Scientist: How does an antibody grip a surface where acidic and basic side chains crowd around a few nonpolar patches? That is the problem at this site on a dihydroneopterin aldolase/epimerase domain-containing protein from an unclassified Helicobacter.

The target sequence is: MVFTLVIDSKLKAVIGILDSEAKPQALKLKAKIKYEYENTNKAYLNYASILRCIESRLEEGGYGLLEDALLDISRLLFIKYPSIKSLDLSLIKLEIIEGAKVGARLKIKNSELF

The starting antibody Fv is: VH: QVQLQQSGPGLVKPSGTLSLTCAVSGASKSIYYRESWVRQSPGRGLEWIGGINHYGKTFYSPSLKSRVTMSVDQPKNQFSLHLTSVTAADTAVYYCARDVFGVIYWGQGTLVTVSS VL: DIQLTQSPSSLSVSVGDRVTITCRASQAINFFLAWYQQKPGKAPKLLLYAADIPASGVPSRFSGSGSGTDFTLTISSLQPEDFATYYCQHDPRVSFFGGGTKVEIK

The two are predicted to dock like this:
Amino acid sequence: MVFTLVIDSKLKAVIGILDSEAKPQALKLKAKIKYEYENTNKAYLNYASILRCIESRLEEGGYGLLEDALLDISRLLFIKYPSIKSLDLSLIKLEIIEGAKVGARLKIKNSELF
Amino acid sequence: QVQLQQSGPGLVKPSGTLSLTCAVSGASKSIYYRESWVRQSPGRGLEWIGGINHYGKTFYSPSLKSRVTMSVDQPKNQFSLHLTSVTAADTAVYYCARDVFGVIYWGQGTLVTVSS
Amino acid sequence: DIQLTQSPSSLSVSVGDRVTITCRASQAINFFLAWYQQKPGKAPKLLLYAADIPASGVPSRFSGSGSGTDFTLTISSLQPEDFATYYCQHDPRVSFFGGGTKVEIK
């Protein structure tokens, strides 16, 4: 049976190619993660582990474009959590443009990345 | 196939500048990647020197940060290492590397000796 | 800054032995740890990334475990080609290597 894990989180990371982006900026993470649920530990998704994985990778990755961050994080999630079938991830810059929130969204299946 | 070819002098005088270049062939330009330099001194382990991503953003080892510069020459598909004010402690085999989503390609290694 | 402490610094073992190498991080690094094999005169070779995921072409006798601060590389049955030095690495924006573990023939 396929369920969707839903994450909506605010975080900070150094990301971007502009000089103004050299310090951590506020980001909104939105995720919908489709996964196969079974009565085994291998089918279980630990919500806190996945969120920490995404946050840690963003903090440490030194990404320029949001698209690169989304691709790298998606690859890592598919590898670490084999029960994941598809990812729908959004990263939104909250403060880079006054009056606007701008971001990127990646919707991808494991087969499309590997 | 992606290949990394290192070049640069194998002997540098004390207080001089160590300069190495790594030429990358067979790589796609559109893929996110990180390029790095790693060294290994005699009788010691691996030491990461620094990295540069395809946007040109640099990250350096805290212990070397004051003396190290990395740069990219995108038309030539090359990246370079400069380490200033060298001493005998900087004598090592230097490796360049390119990381493409966890697939790592290495240069052949260059022994650089700091000696009068 | 993160420091990685490997132990032991060297091992003297025989073909067929089970080998266990540990790496301890000075602070929690989730599962962002890689393992490398290096033979004399050669560049390092990636064995495992994300603590327990084998790189392409790596034999199944190599396995990894751990998260947070404590990580382990295991070789289930050592082969003659496995005599080498093994390094752990934390691979974020600023990277750090462990001190290495030399695996030698007994």

Colleague: Every structure and effect on binding here comes from computation, not experiment. Numbering is sequential along each chain, and residues without a chain label are the target's. Each variant is compared with the incumbent, the best design so far.

Scientist: Take heavy-chain p.Ile31Gly, in CDR-H1. The isoleucine has no steady contact with the target.

Colleague: The mutation is computed to be favorable and is carried forward. Glycine makes no steady contact either, and light-chain Phe32 loses its packing on target Arg57. The contacts don't explain the gain, though added loop flexibility might.

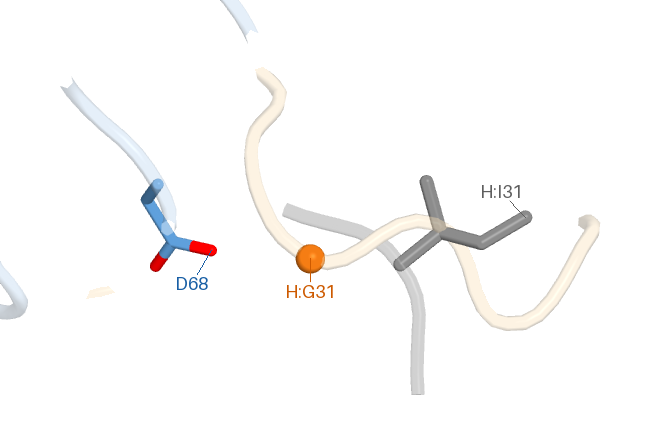
Heavy-chain p.Ile31Gly near target Asp68, with the old side chain gray, the new one orange and target residues blue. In every panel, a dashed line is a polar contact in that particular model; a bond that most other predictions lack is treated as absent in the text.

Scientist: What about light-chain p.Phe32Tyr? This CDR-L1 ring rests on target Ser56 and Leu76.

Colleague: It brings a large predicted loss, so phenylalanine stays. The variant has no reliable placement on the target. Perhaps the added hydroxyl is hard to accommodate against these helices.

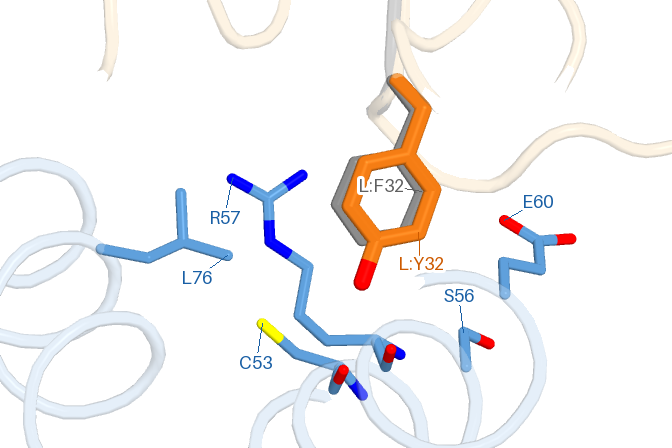
Light-chain p.Phe32Tyr overlaid on the incumbent's pose, with target Ser56, Arg57 and Leu76.

Scientist: Next door, light-chain Phe31 lies against target Cys53 and Lys80. What does p.Phe31Ser do?

Colleague: The modelled interaction gets weaker, and the mutation is dropped. The pose is uncertain, but serine plausibly gives up the ring's packing and offers little in return.

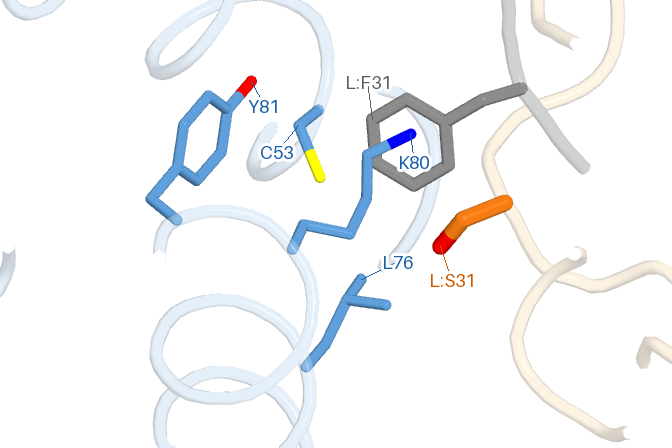
Light-chain p.Phe31Ser with target Cys53, Leu76 and Lys80.

Scientist: And light-chain p.Phe31Trp, replacing the same ring beside Cys53 and Lys80?

Colleague: That is predicted to destabilize the complex greatly, so it is dropped too. Again no dependable pose emerges. The indole may simply be too bulky.

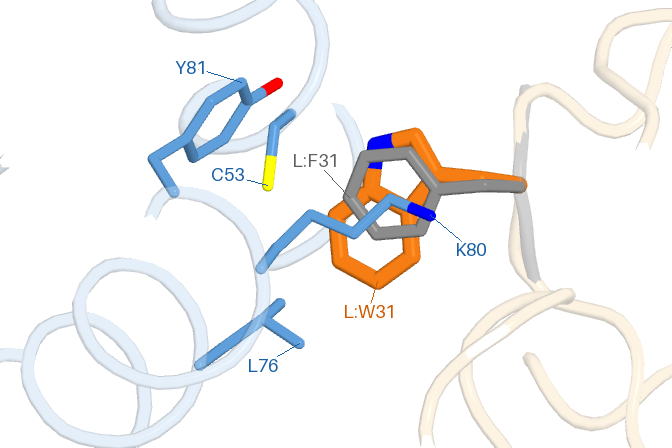
Light-chain p.Phe31Trp overlaid on the incumbent's pose, with target Cys53, Leu76 and Lys80.

Scientist: In CDR-L3, light-chain Pro92 touches target Glu60. How does p.Pro92Ala fare?

Colleague: It gives a predicted gain and joins the incumbent. Alanine still touches Glu60. Light-chain Phe32 regains target Arg57, and heavy-chain Phe59 reaches Gly62. Heavy-chain Tyr55 picks up packing on Asp68 but loses Tyr63 and a hydrogen bond to the Leu65 backbone. Removing proline's constraint may let the whole interface resettle.

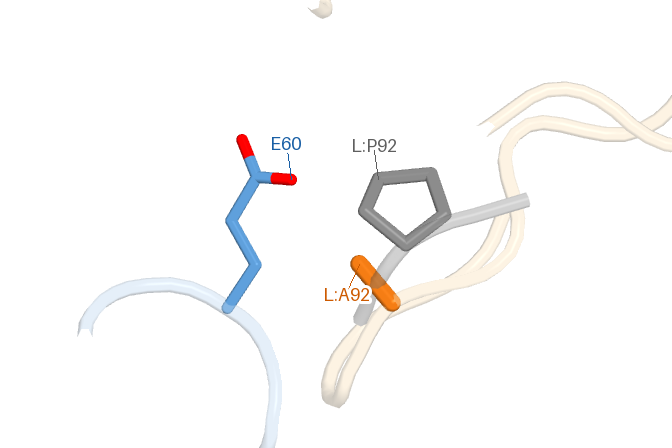
Light-chain p.Pro92Ala beside target Glu60.

Scientist: Consider light-chain p.Phe31Tyr, p.Asp52Glu and p.Ile53Met together. The phenylalanine contacts target Cys53, Leu76 and Lys80, the aspartate forms a salt bridge with Lys80, and the isoleucine sits on Ile79 and Lys80.

Colleague: The set is computed to be strongly unfavorable, and none of it is kept. No trustworthy pose results. Three longer side chains might crowd Lys80, but the blame can't be assigned to any one.

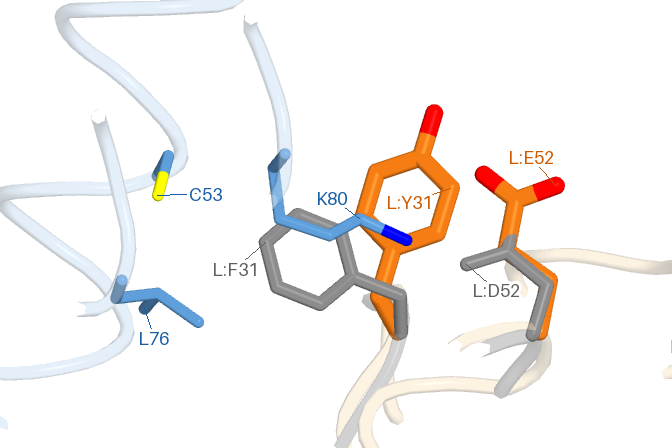
Light-chain p.Phe31Tyr and p.Asp52Glu overlaid on the incumbent's pose, with target Cys53, Leu76 and Lys80.

Scientist: What happens with light-chain p.Phe32Leu? The ring now touches target Ser56, Arg57 and Leu76.

Colleague: The modelled interaction gets stronger, and leucine is adopted. It packs against Ser56 and Glu60. Light-chain Arg93 gains a salt bridge with Glu60 and contact with Val14, while light-chain Phe31 loses Leu76. A smaller nonpolar side chain may let the neighboring CDR-L3 sit more snugly.

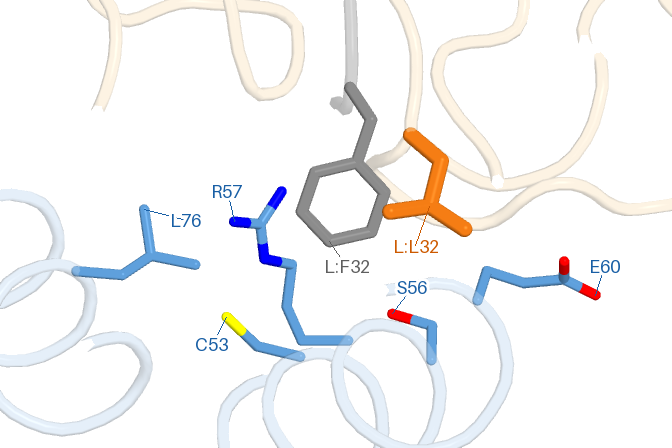
Light-chain p.Phe32Leu with target Ser56, Arg57, Glu60 and Leu76.

Scientist: Heavy-chain Gly102, in CDR-H3, has no lasting target contact. What about p.Gly102Ala?

Colleague: Predicted binding is essentially unchanged, so glycine remains. Light-chain Asn30 gains contact with target Arg52, but the new methyl group finds no partner, which probably explains the indifference.

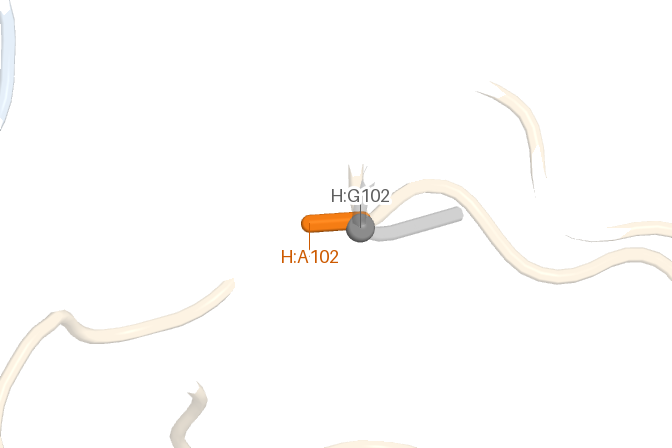
Heavy-chain p.Gly102Ala, with no target residue near enough to be drawn.

Scientist: Heavy-chain Tyr32, in CDR-H1, hydrogen-bonds to the target's Gly61 backbone and leans on Tyr63 and Asp68. How does p.Tyr32Arg do?

Colleague: The predicted loss is large, and tyrosine stays. Arginine contacts Asp68 and forms a salt bridge with Asp72, but gives up Gly61 and Tyr63. Heavy-chain Phe59 loses Gly62, while heavy-chain Tyr55 recovers Tyr63 and its bond to Leu65. In this background, the new charge pair apparently fails to repay the rearrangement.

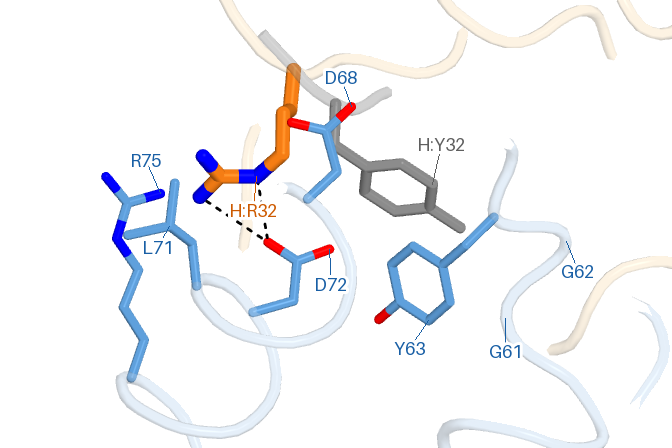
Heavy-chain p.Tyr32Arg with target Gly61, Tyr63, Asp68 and Asp72.

Scientist: In CDR-H2, heavy-chain Lys57 only grazes target Gly16 and Ala22. What does p.Lys57Arg do?

Colleague: It is predicted to stabilize the complex and is carried forward. Arginine hydrogen-bonds to the backbones of Gly16 and Leu18 and packs against Ala22. Its broad guanidinium group can serve several carbonyls at once, which likely suits this loop better than lysine's single amine.

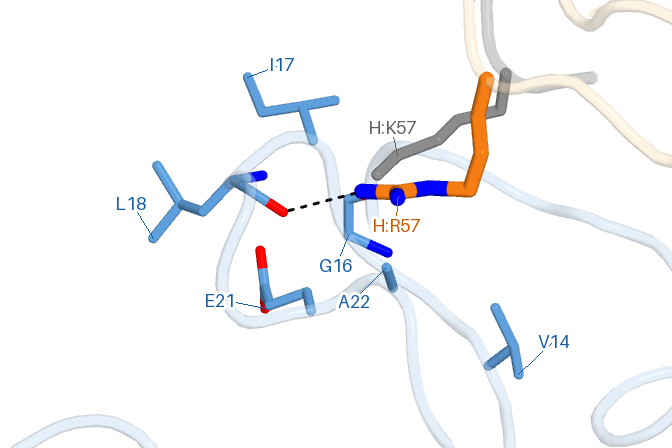
Heavy-chain p.Lys57Arg with target Gly16, Leu18 and Ala22.

Scientist: Now light-chain p.Leu32Tyr, where leucine contacts target Ser56 and Glu60?

Colleague: The modelled interaction gets much weaker, so leucine is retained. Tyrosine hydrogen-bonds to the Cys53 backbone and touches Ser56, Arg57 and Leu76, and light-chain Asp91 pairs with target Arg57. However, light-chain Asn30 loses Ser56, light-chain Ala92 loses Glu60, and light-chain Arg93 loses Val14. Tyrosine seems to make room for itself at its neighbors' expense, consistent with its earlier result here.

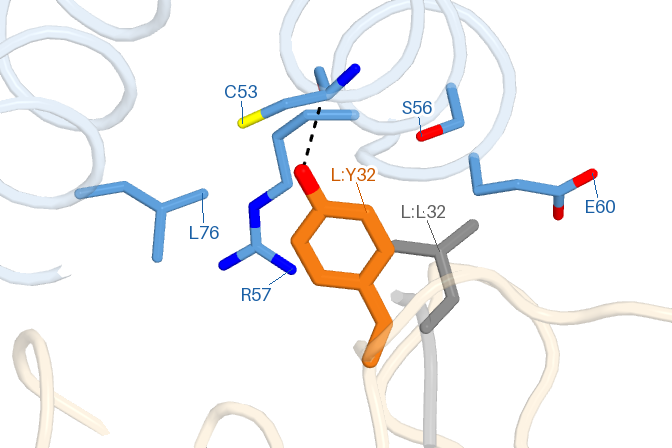
Light-chain p.Leu32Tyr with target Cys53, Ser56, Arg57 and Leu76.

Scientist: What of heavy-chain p.Tyr32Arg in the present incumbent? Tyrosine bonds to the Gly61 backbone and touches Gly62, Tyr63 and Asp68.

Colleague: This time the computed effect is neutral, and the incumbent stands. Arginine lies against Asp68 and Asp72 without a salt bridge. The backgrounds differ only by heavy-chain p.Lys57Arg, whose extra anchoring might cushion the swap, but the contacts don't settle that.

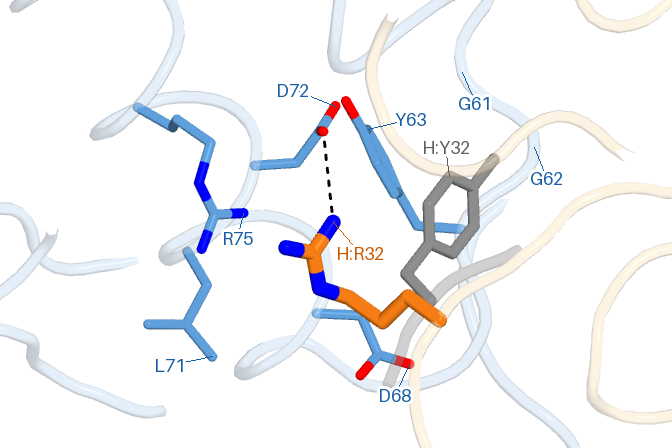
Heavy-chain p.Tyr32Arg with target Gly62, Tyr63, Asp68 and Asp72.

Scientist: Light-chain Ile53, in CDR-L2, covers target Ile79 and Lys80. How about p.Ile53Leu?

Colleague: There is no appreciable predicted change, and isoleucine stays. Leucine keeps both contacts, though heavy-chain Phe101 loses Asp72. Either aliphatic shape seems to serve this patch.

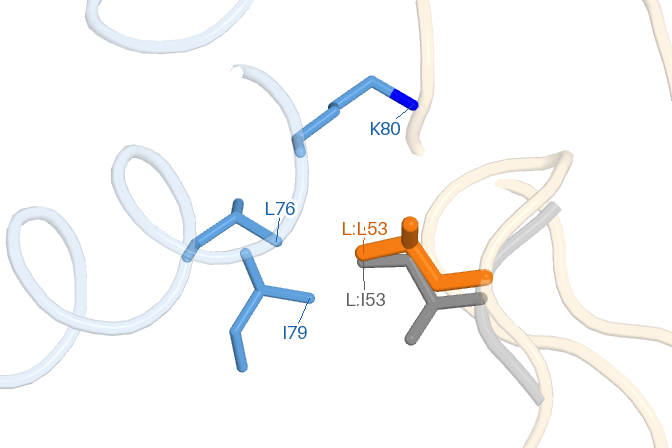
Light-chain p.Ile53Leu with target Ile79 and Lys80.

Scientist: Take heavy-chain p.Tyr32Glu with light-chain p.Asn30Asp and p.Ala50Ser. The tyrosine contacts target Gly61, Gly62, Tyr63 and Asp68, the asparagine touches Ser56, and the alanine's backbone hydrogen-bonds to Lys80.

Colleague: Together they leave the modelled interaction about level and are not adopted. The aspartate keeps Ser56 and forms a salt bridge with Arg52, the serine adds a hydrogen bond to Lys80, and heavy-chain Arg34 bonds to the Gly61 backbone. The glutamate still touches Tyr63 and Asp68, but puts its negative charge near Asp68's. Repulsion may offset the new bonds, though these effects can't be separated.

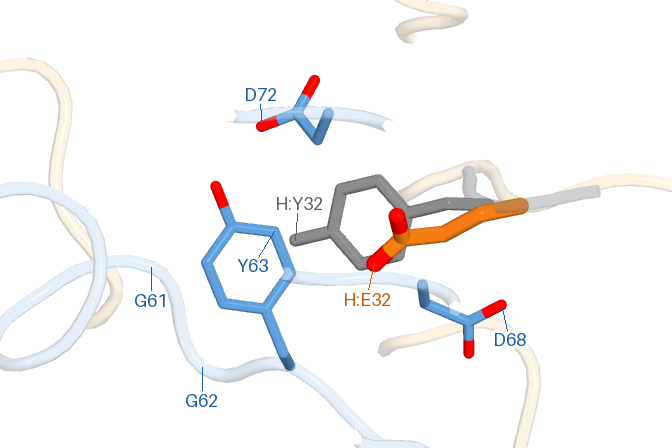
Heavy-chain p.Tyr32Glu with target Gly61, Tyr63 and Asp68.

Scientist: And light-chain p.Ile53Glu, replacing the isoleucine on target Ile79 and Lys80?

Colleague: It is computed to be unfavorable and is dropped. Glutamate keeps both contacts and even forms a salt bridge with Lys80. Stripping water from a carboxylate beside nonpolar Ile79 probably costs more than that bridge returns, especially as light-chain Asp52 already pairs with the lysine.

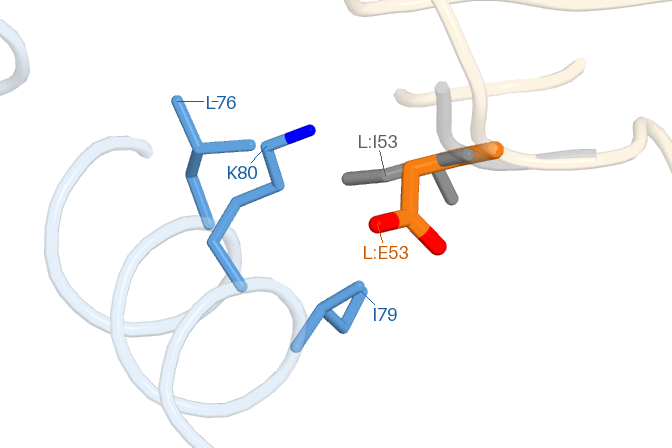
Light-chain p.Ile53Glu with target Ile79 and Lys80.

Scientist: What does heavy-chain p.Tyr32Leu do, given tyrosine's bond to Gly61 and its packing on Gly62, Tyr63 and Asp68?

Colleague: Predicted binding holds about steady, so the incumbent is unchanged. Leucine gives up both glycines but touches Tyr63, Asp68 and Asp72. The ring and its hydroxyl appear dispensable in this background.

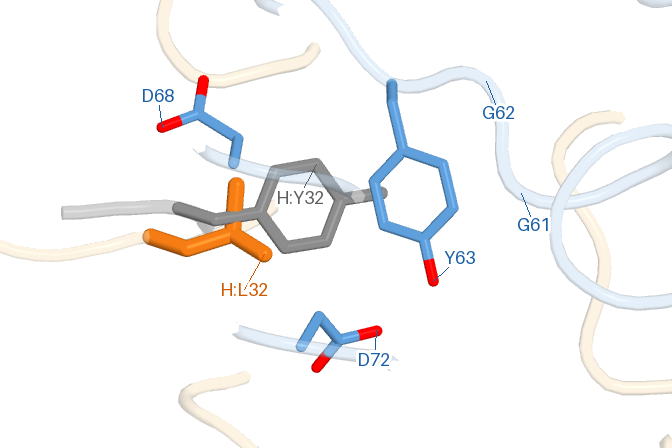
Heavy-chain p.Tyr32Leu with target Tyr63, Asp68 and Asp72.

Scientist: Consider heavy-chain p.Tyr32Asn and p.Asp99Thr with light-chain p.Phe31Asp. The tyrosine has those same partners, the CDR-H3 aspartate has no steady target contact, and the phenylalanine rests on Cys53 and Lys80.

Colleague: The combination is predicted to stabilize the complex and becomes the incumbent. Heavy-chain Asn32 packs against Tyr63 and Asp68 and hydrogen-bonds to Asp72, while heavy-chain Thr99 makes no steady contact. Light-chain Asp31 forms salt bridges with target Arg57 and Lys80. Light-chain Asn30 gains a hydrogen bond to Ser56, and light-chain Arg93 loses its salt bridge with Glu60. Pairing with two basic residues could replace the ring's packing in a way serine cannot, but no single mutation can be credited.

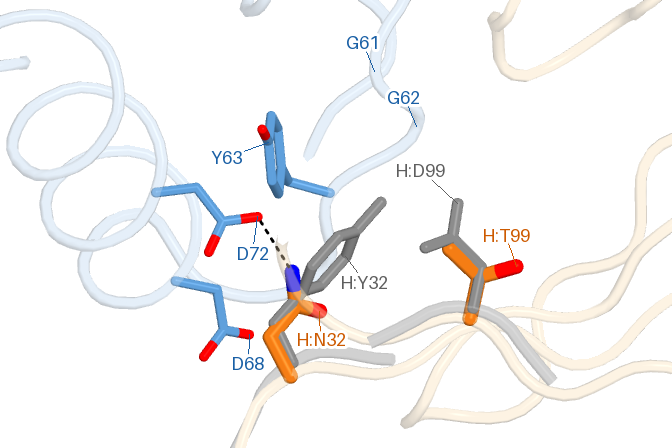
Heavy-chain p.Tyr32Asn and p.Asp99Thr with target Tyr63, Asp68 and Asp72.

Scientist: Which design is best overall?

Colleague: That one, with a large predicted gain over the start and a confidently modelled interface. It carries heavy-chain p.Ile31Gly, p.Tyr32Asn, p.Lys57Arg and p.Asp99Thr, and light-chain p.Phe31Asp, p.Phe32Leu and p.Pro92Ala.

Its sequence is: VH: QVQLQQSGPGLVKPSGTLSLTCAVSGASKSGNYRESWVRQSPGRGLEWIGGINHYGRTFYSPSLKSRVTMSVDQPKNQFSLHLTSVTAADTAVYYCARTVFGVIYWGQGTLVTVSS VL: DIQLTQSPSSLSVSVGDRVTITCRASQAINDLLAWYQQKPGKAPKLLLYAADIPASGVPSRFSGSGSGTDFTLTISSLQPEDFATYYCQHDARVSFFGGGTKVEIK

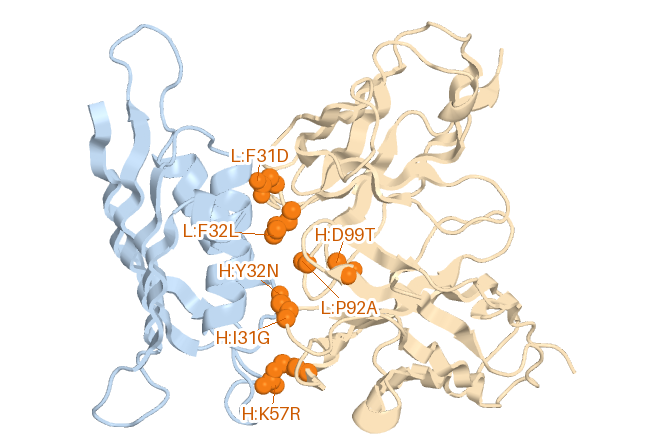
The whole final complex, with the target pale blue, the antibody pale orange and side chains that differ from the start as orange spheres.

Scientist: So what does this target want from a binder?

Colleague: The predictions favor arginine at heavy-chain 57, bonding to the Gly16 and Leu18 backbones. They also favor leucine at light-chain 32, against Ser56 and Glu60, alanine at light-chain 92, and an aliphatic residue at light-chain 53, over Ile79. Glycine is preferred at heavy-chain 31, for unclear reasons. Aspartate at light-chain 31, between target Arg57 and Lys80, and asparagine at heavy-chain 32, facing Asp72, are supported only in combination with each other and heavy-chain Thr99.

Other positions carry the modelled interface without having been varied alone. Heavy-chain Tyr55 covers Ile17, Gly64 and Leu65, and heavy-chain Phe101 lies along Asp72, Arg75, Leu76 and Ile79. Light-chain Asp52 pairs with Lys80, and light-chain Arg93 holds the Glu59 and Glu60 backbones.

The predictions argue against tyrosine at light-chain 32, tryptophan or serine at light-chain 31, and glutamate at light-chain 53, while arginine at heavy-chain 32 is neutral at best. A new salt bridge is not enough by itself: the favored designs match the target's charges while keeping the surrounding packing.